# Designing a minibinder for a DUF3168 domain-containing protein

Target, a DUF3168 domain-containing protein: MIDVSNRVLANIKTYVAETCKNVSNYSSKSPPAFPAVSVVQIDNQDACMDLENSENAVKSVIKIQCYSNKNITESRNIINQCCDAMRQMGYIRSYGPKPVDNASDTNIYRTVARFNRLVSSVNEIEKF

Starting binder: HHKSSKGLPGGNPEKEEKAYAELAKMSPREREIEINEDSMLLSAYLRQKGMSPSAAEAAGDALLQRMMQ

Structure prediction before any mutation:
Amino acid sequence: MIDVSNRVLANIKTYVAETCKNVSNYSSKSPPAFPAVSVVQIDNQDACMDLENSENAVKSVIKIQCYSNKNITESRNIINQCCDAMRQMGYIRSYGPKPVDNASDTNIYRTVARFNRLVSSVNEIEKF
Amino acid sequence: HHKSSKGLPGGNPEKEEKAYAELAKMSPREREIEINEDSMLLSAYLRQKGMSPSAAEAAGDALLQRMMQ
Repeated sequence: MIDVSNRVLANIKTYVAETCKNVSNYSSKSPPAFPAVSVVQIDNQDACMDLENSENAVKSVIKIQCYSNKNITESRNIINQCCDAMRQMGYIRSYGPKPVDNASDTNIYRTVARFNRLVSSVNEIEKF
Repeated sequence: HHKSSKGLPGGNPEKEEKAYAELAKMSPREREIEINEDSMLLSAYLRQKGMSPSAAEAAGDALLQRMMQ
């Protein structure tokens, strides 16, 4: 099965390195410090448009969250960079970027965006 | 005022209620991810306010347990 999630994470990490050092899949663990970026593939669904087409493809859905303990402007700046990197990787943005509220009182300013892309074995390398 | 006098340190009933409405719109996988993030963010906030790591983690875990129900 095609899975580009680690390539996406590595590209985001490189792209934002000057403004954010803490980039990882933070779906099940806390960032060690702020600012931080979480890159999570939330779906990697098989995408067959026609049963007679034998090309392997997946619809990759990526959720990116950016966190700042300073202000929403820093969070927005970082996620805008992430949006640019995702576009260069051939993803289409399906949600955000926008700030999101937290379930408790915090001084952590979070922004979220989601992206999807159809990824096949033929065009996987050209966009990364 | 009612800053979570019955609840968790840093708890906010209004924000928690809004979070439940948003969780209802999510897939099971997205919901699990979001709840873990809310737990993590509360814990991180409490550490910044000077709470010990173990106490901050316990508060985050308590929020997680409440939201999973």

Every structure and binding outcome here is a computed prediction, not a measurement.

## Step 1

Problem: Binder I33 grazes target I42, and binder E34 forms salt bridges with target K63 and R110. What's the likely effect of I33L/E34L?

Solution: Likely a large loss in binding, with no reliable bound structure. Leucine cannot pair with positive charges, a plausible cause. The starting binder remains the template, the best design so far.

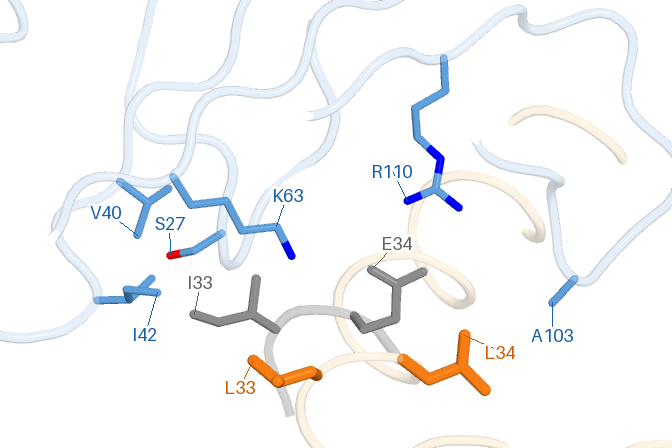
I33L/E34L near target I42, K63 and R110, with old side chains gray, new ones orange and target residues blue. Here and below, any dashes link polar atoms that lie close in one sampled model; a bond that most other predictions lack is treated as absent in the text.

## Step 2

Problem: Binder R29 hydrogen-bonds to target I42's backbone, binder E30 pairs with target R114, and binder Y45 rests against target D105, T106 and N107. Does R29F/E30W/Y45H strengthen binding?

Solution: No, predicted binding weakens, and the binder's placement becomes uncertain. Bulky aromatics may be poor substitutes for the polar contacts.

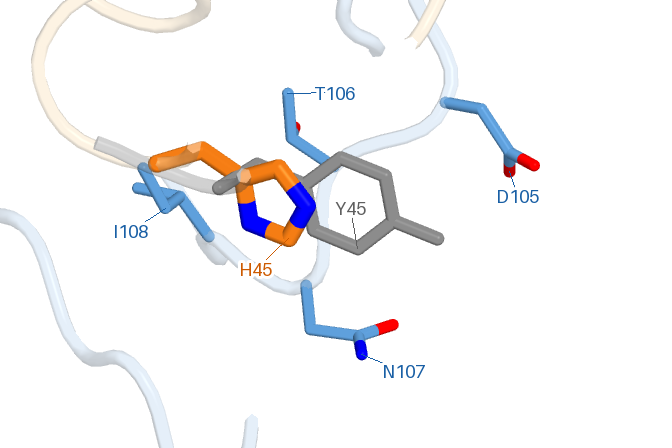
Y45H beside target D105, T106 and N107.

## Step 3

Problem: Binder L8, in a loop, has no steady target contact; binder E37, on helix 2, hydrogen-bonds to target Q65 and Y67. How does L8E/E37Q alter recognition?

Solution: Predicted recognition improves greatly, and this becomes the template. Binder Q37 keeps those bonds and adds target S38, perhaps because an amide both donates and accepts hydrogen bonds. Binder E8 finds no steady partner, but either replacement could be responsible.

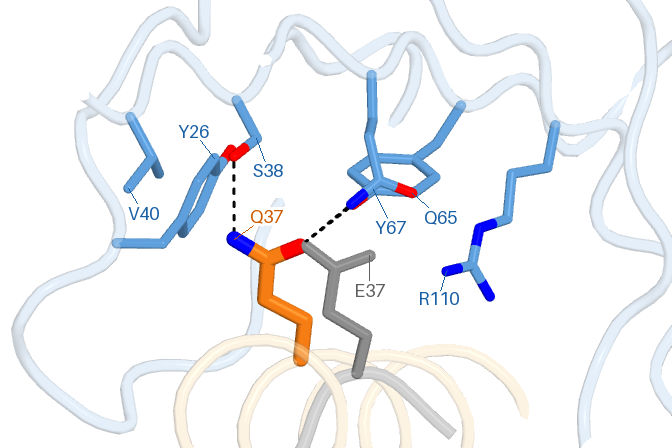
E37Q among target S38, Q65 and Y67.

## Step 4

Problem: Binder Q37 bonds to target S38, Q65 and Y67; binder D38 touches target A103 and pairs with target R110; binder L64 lacks steady contact. Does Q37E/D38E/L64K push affinity up or down?

Solution: Up, by prediction, giving a new template. Binder E37 touches target S27, bonds to target Q65 and pairs with target K63. Binder E38 keeps the salt bridge and adds a hydrogen bond to target A103's backbone, possibly through longer reach. Binder K64 has no steady partner. The individual contributions are unresolved.

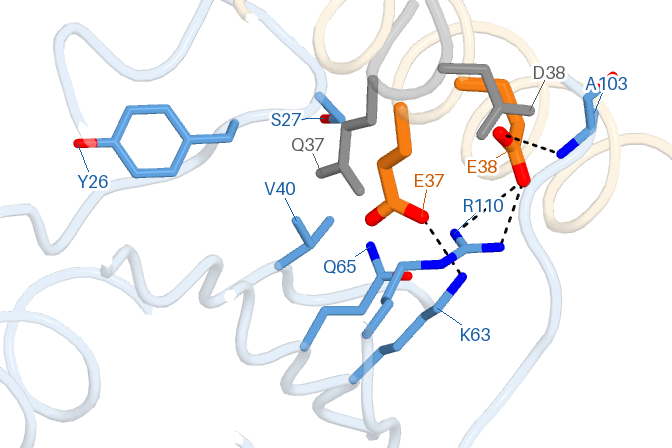
Q37E/D38E with target K63, Q65, A103 and R110.

## Step 5

Problem: Binder E16 brushes target A103, while binder E37 engages target S27, K63 and Q65. Is E16G/E37G beneficial, detrimental or neutral?

Solution: Strongly detrimental in the prediction, with no dependable complex. Glycine removes the side-chain contacts and probably loosens both helices.

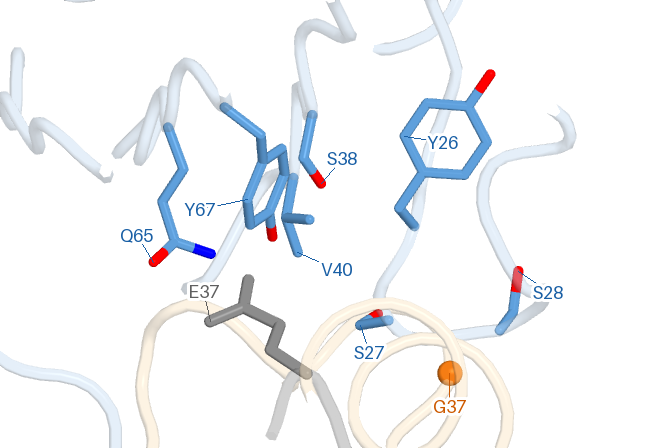
E37G laid onto the template's pose, near target S27, Q65 and Y67.

## Step 6

Problem: Binder E16 skims target A103, binder K18 pairs with target D101, and binder I33 sits against target V40 and I42. How would an E16K/K18M/I33L version compare in affinity?

Solution: Its predicted affinity is much lower, and its placement unclear. Losing the lysine's salt bridge or reshaping the hydrophobic contact could each contribute.

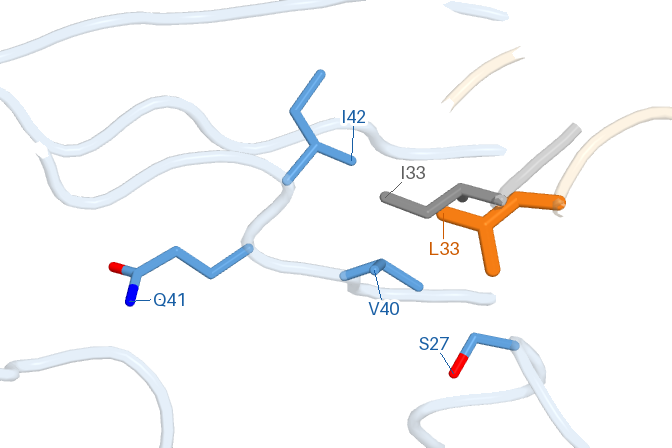
I33L beside target V40 and I42.

## Step 7

Problem: Binder K15 and E38 both contact target A103, and pair with target D105 and R110 respectively. What's the likely effect of K15R/E38H?

Solution: Likely a large loss in binding. Binder R15 touches target A103 and S104, and binder H38 touches target N102 and keeps the backbone bond to target A103. Both salt bridges disappear, as does binder E37's with target K63, suggesting that packing cannot replace charge pairing here.

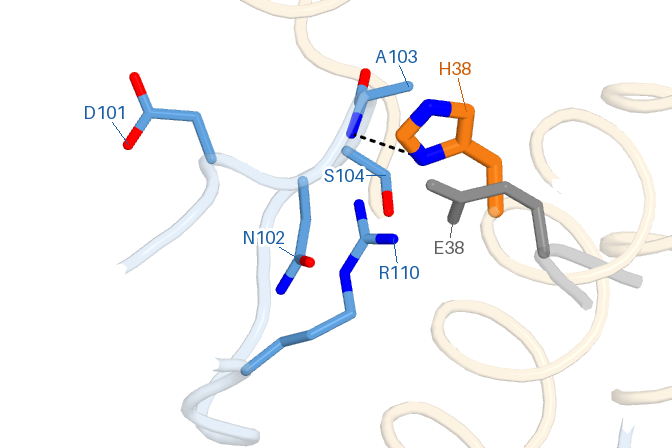
E38H near target N102, A103 and R110.

## Step 8

Problem: Binder I33 contacts target V40 and I42, binder E34 pairs with target K63 and R110, and binder A44 nestles against target P31 and F34. Does I33K/E34L/A44G strengthen binding?

Solution: No, computed binding is far weaker, with no trustworthy arrangement. The chemistry seems mismatched: a charge faces hydrophobic residues, and a hydrophobic residue faces charges.

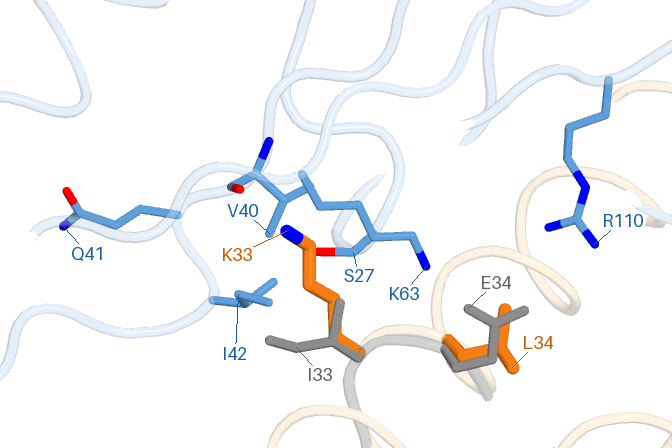
I33K/E34L laid onto the template's pose, near target V40, I42, K63 and R110.

## Step 9

Problem: Binder N36 touches target S27, and binder E38 engages target A103 and R110. How does N36Y/E38Q alter recognition?

Solution: Modelled recognition worsens. Binder Y36 makes no lasting contact. Binder Q38 bonds to the backbone of target D101 and A103, which may not repay the lost salt bridge to target R110.

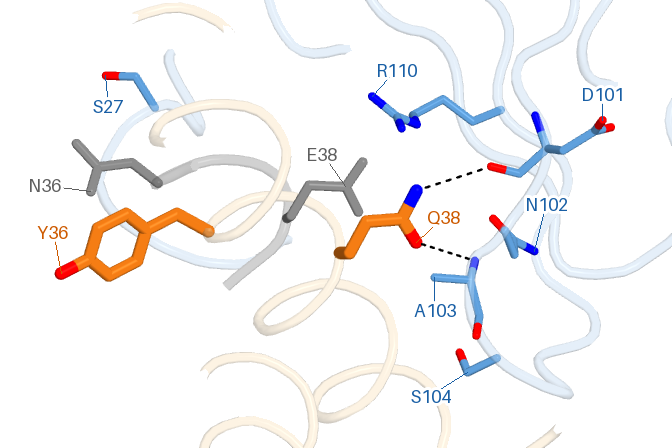
N36Y/E38Q with target S27, D101, A103 and R110.

## Step 10

Problem: Binder E16 lightly contacts target A103, and binder A44 lies against target P31 and F34. Would you expect E16Y/A44W to push affinity up or down?

Solution: Sharply down, by prediction, and no convincing complex forms. Tryptophan may be too large for the space alanine fills, though it is not tested alone.

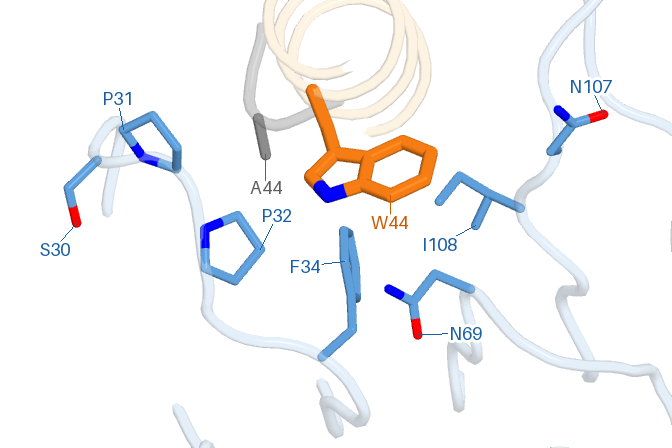
A44W beside target P31 and F34.

## Step 11

Problem: Binder G10 shares a backbone hydrogen bond with target D105, and binder Y45 covers target T106, N107 and I108. Which label fits G10K/Y45S: beneficial, detrimental or neutral?

Solution: Predicted to be very detrimental. Binder K10 loses steady contact, binder S45 reaches only target T106, and binder K15 loses its salt bridge. Glycine's flexibility and tyrosine's broad ring may both help hold this target loop.

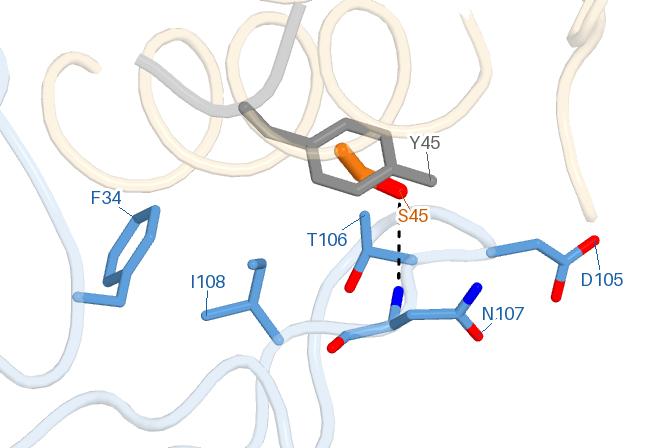
Y45S beside target T106, N107 and I108.

## Step 12

Problem: Binder E37 and E38 form salt bridges with target K63 and R110 respectively. Imagine the template with only E37I/E38Q changed: how would affinity compare?

Solution: Lower affinity is expected. Binder I37 leans on target R110, and binder Q38 contacts target N102 and A103. Neither is charged, which probably suits this basic patch poorly.

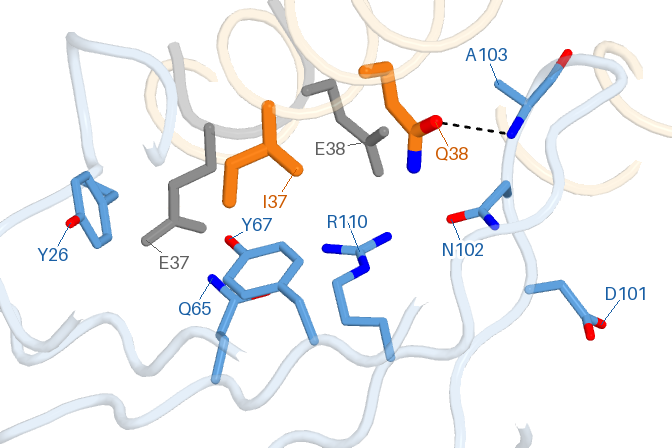
E37I/E38Q near target Q65, A103 and R110.

## Step 13

Problem: Binder L42 touches target S104, and binder Y45 lies along target T106 through I108. What's the likely effect of L42N/Y45K?

Solution: Likely a steep loss in binding, leaving the binder without a reliable position. The polar replacements may give up needed packing against the target loop.

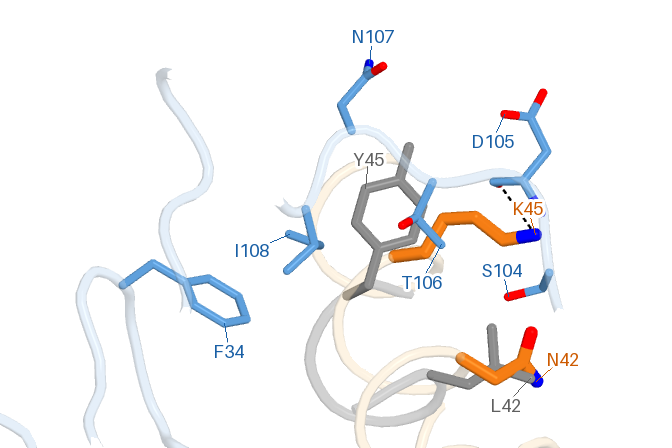
L42N/Y45K along target S104 through I108.

## Step 14

Problem: Binder G10 bonds to target D105's backbone, and binder L63, on helix 3, just reaches target A103 and S104. Does G10Y/L63K strengthen binding?

Solution: No, predicted binding is much weaker, and the complex is uncertain. As in step 11, the binder loop may need glycine, although neither step isolates it.

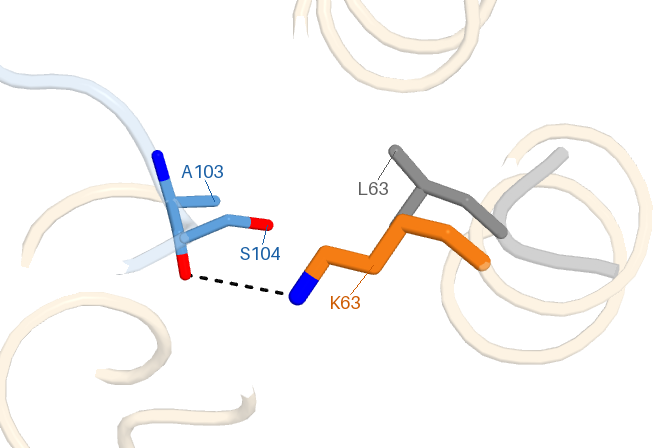
L63K near target A103 and S104.

## Step 15

Problem: Binder M40 lies against target Y26, S27, K29 and S30, while binder L63 grazes target A103 and S104. How does M40S/L63I alter recognition?

Solution: Predicted recognition is essentially unchanged, so the template stays. Binder S40 retains target S30 and hydrogen-bonds to target Y26's backbone, perhaps offsetting lost packing. Binder I63 rests on target A103.

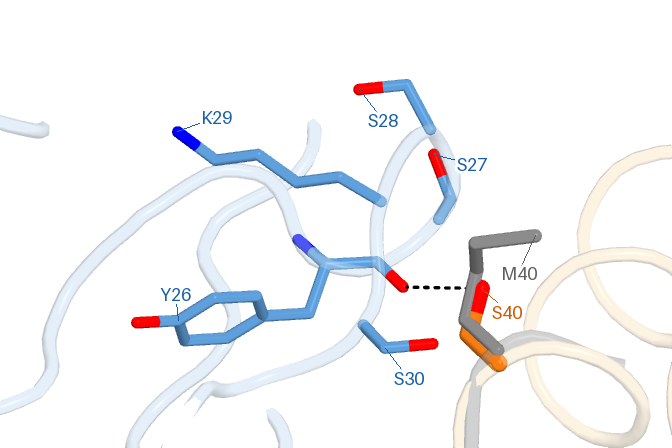
M40S beside target Y26 through S30.

## Step 16

Problem: Binder E38 engages target A103 and R110, and binder L42 meets target S104. Does E38D/L42A move affinity up or down?

Solution: Far down, as computed, with no credible bound structure. Both shortened side chains may lose reach. Earlier templates accommodate aspartate, which casts suspicion on L42A or the combination.

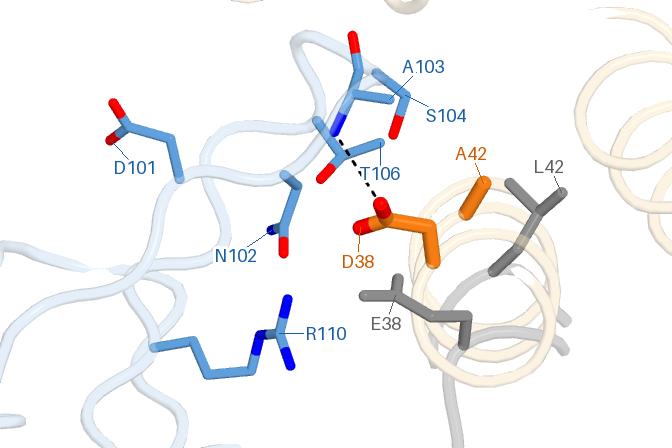
E38D/L42A with target A103, S104 and R110.

## Step 17

Problem: Binder E38 contacts target A103 and R110, and binder L41 fits against target F34, Y67 and I108. Is E38H/L41Y beneficial, detrimental or neutral?

Solution: Detrimental, by prediction. Binder Y41 contacts target P32, F34, A36 and Y67, while binder H38 merely touches target A103. The lost salt bridge and backbone bond plausibly outweigh any new packing.

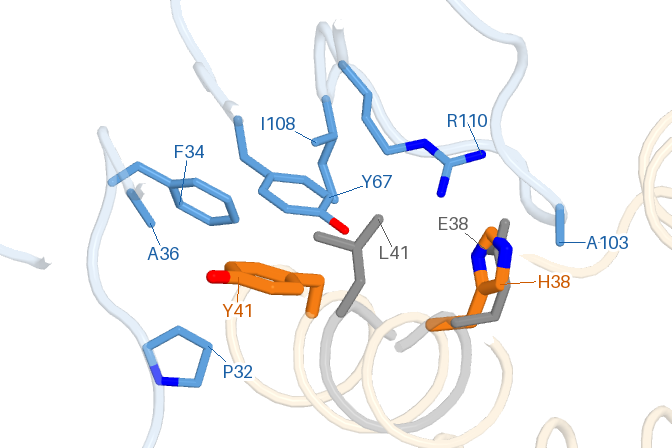
E38H/L41Y among target F34, Y67, A103 and R110.

## What this target wants

The best design comes from step 4. It differs from the start by L8E/D38E/L64K and is predicted to bind far better, with a confidently modelled interface.

Final binder: HHKSSKGEPGGNPEKEEKAYAELAKMSPREREIEINEESMLLSAYLRQKGMSPSAAEAAGDALKQRMMQ

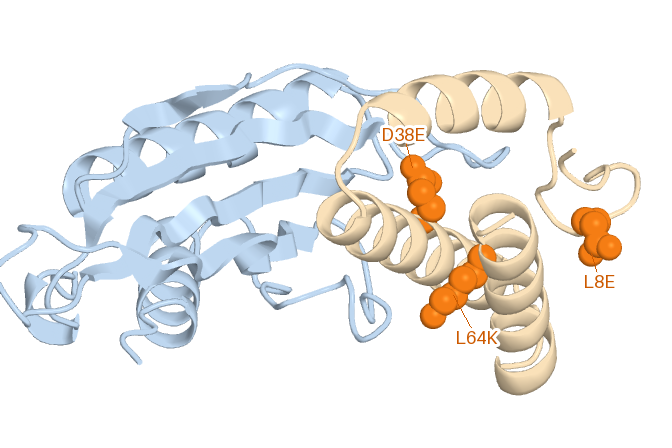
The final complex, with the target pale blue, the binder pale orange and side chains differing from the start as orange spheres.

The predictions favor an acidic face on binder helix 2, where E30, E34, E37 and E38 meet target K63, R110 and R114. Binder position 37 also accepts glutamine, whereas every variant without an acid at 38 fares worse.

They also favor hydrophobic packing from binder I33, L41 and L42, a small alanine at 44 and tyrosine at 45. Binder G10, K15 and K18 hold the target loop bearing D101 and D105, through a backbone bond and complementary charges. Binder position 40 appears tolerant of serine.

The changes to avoid, by prediction, are trading the acids for hydrophobic residues, putting glycine in the helices, crowding binder position 44 and replacing binder G10 or Y45. Because every step combines replacements, these preferences for single positions remain inferences.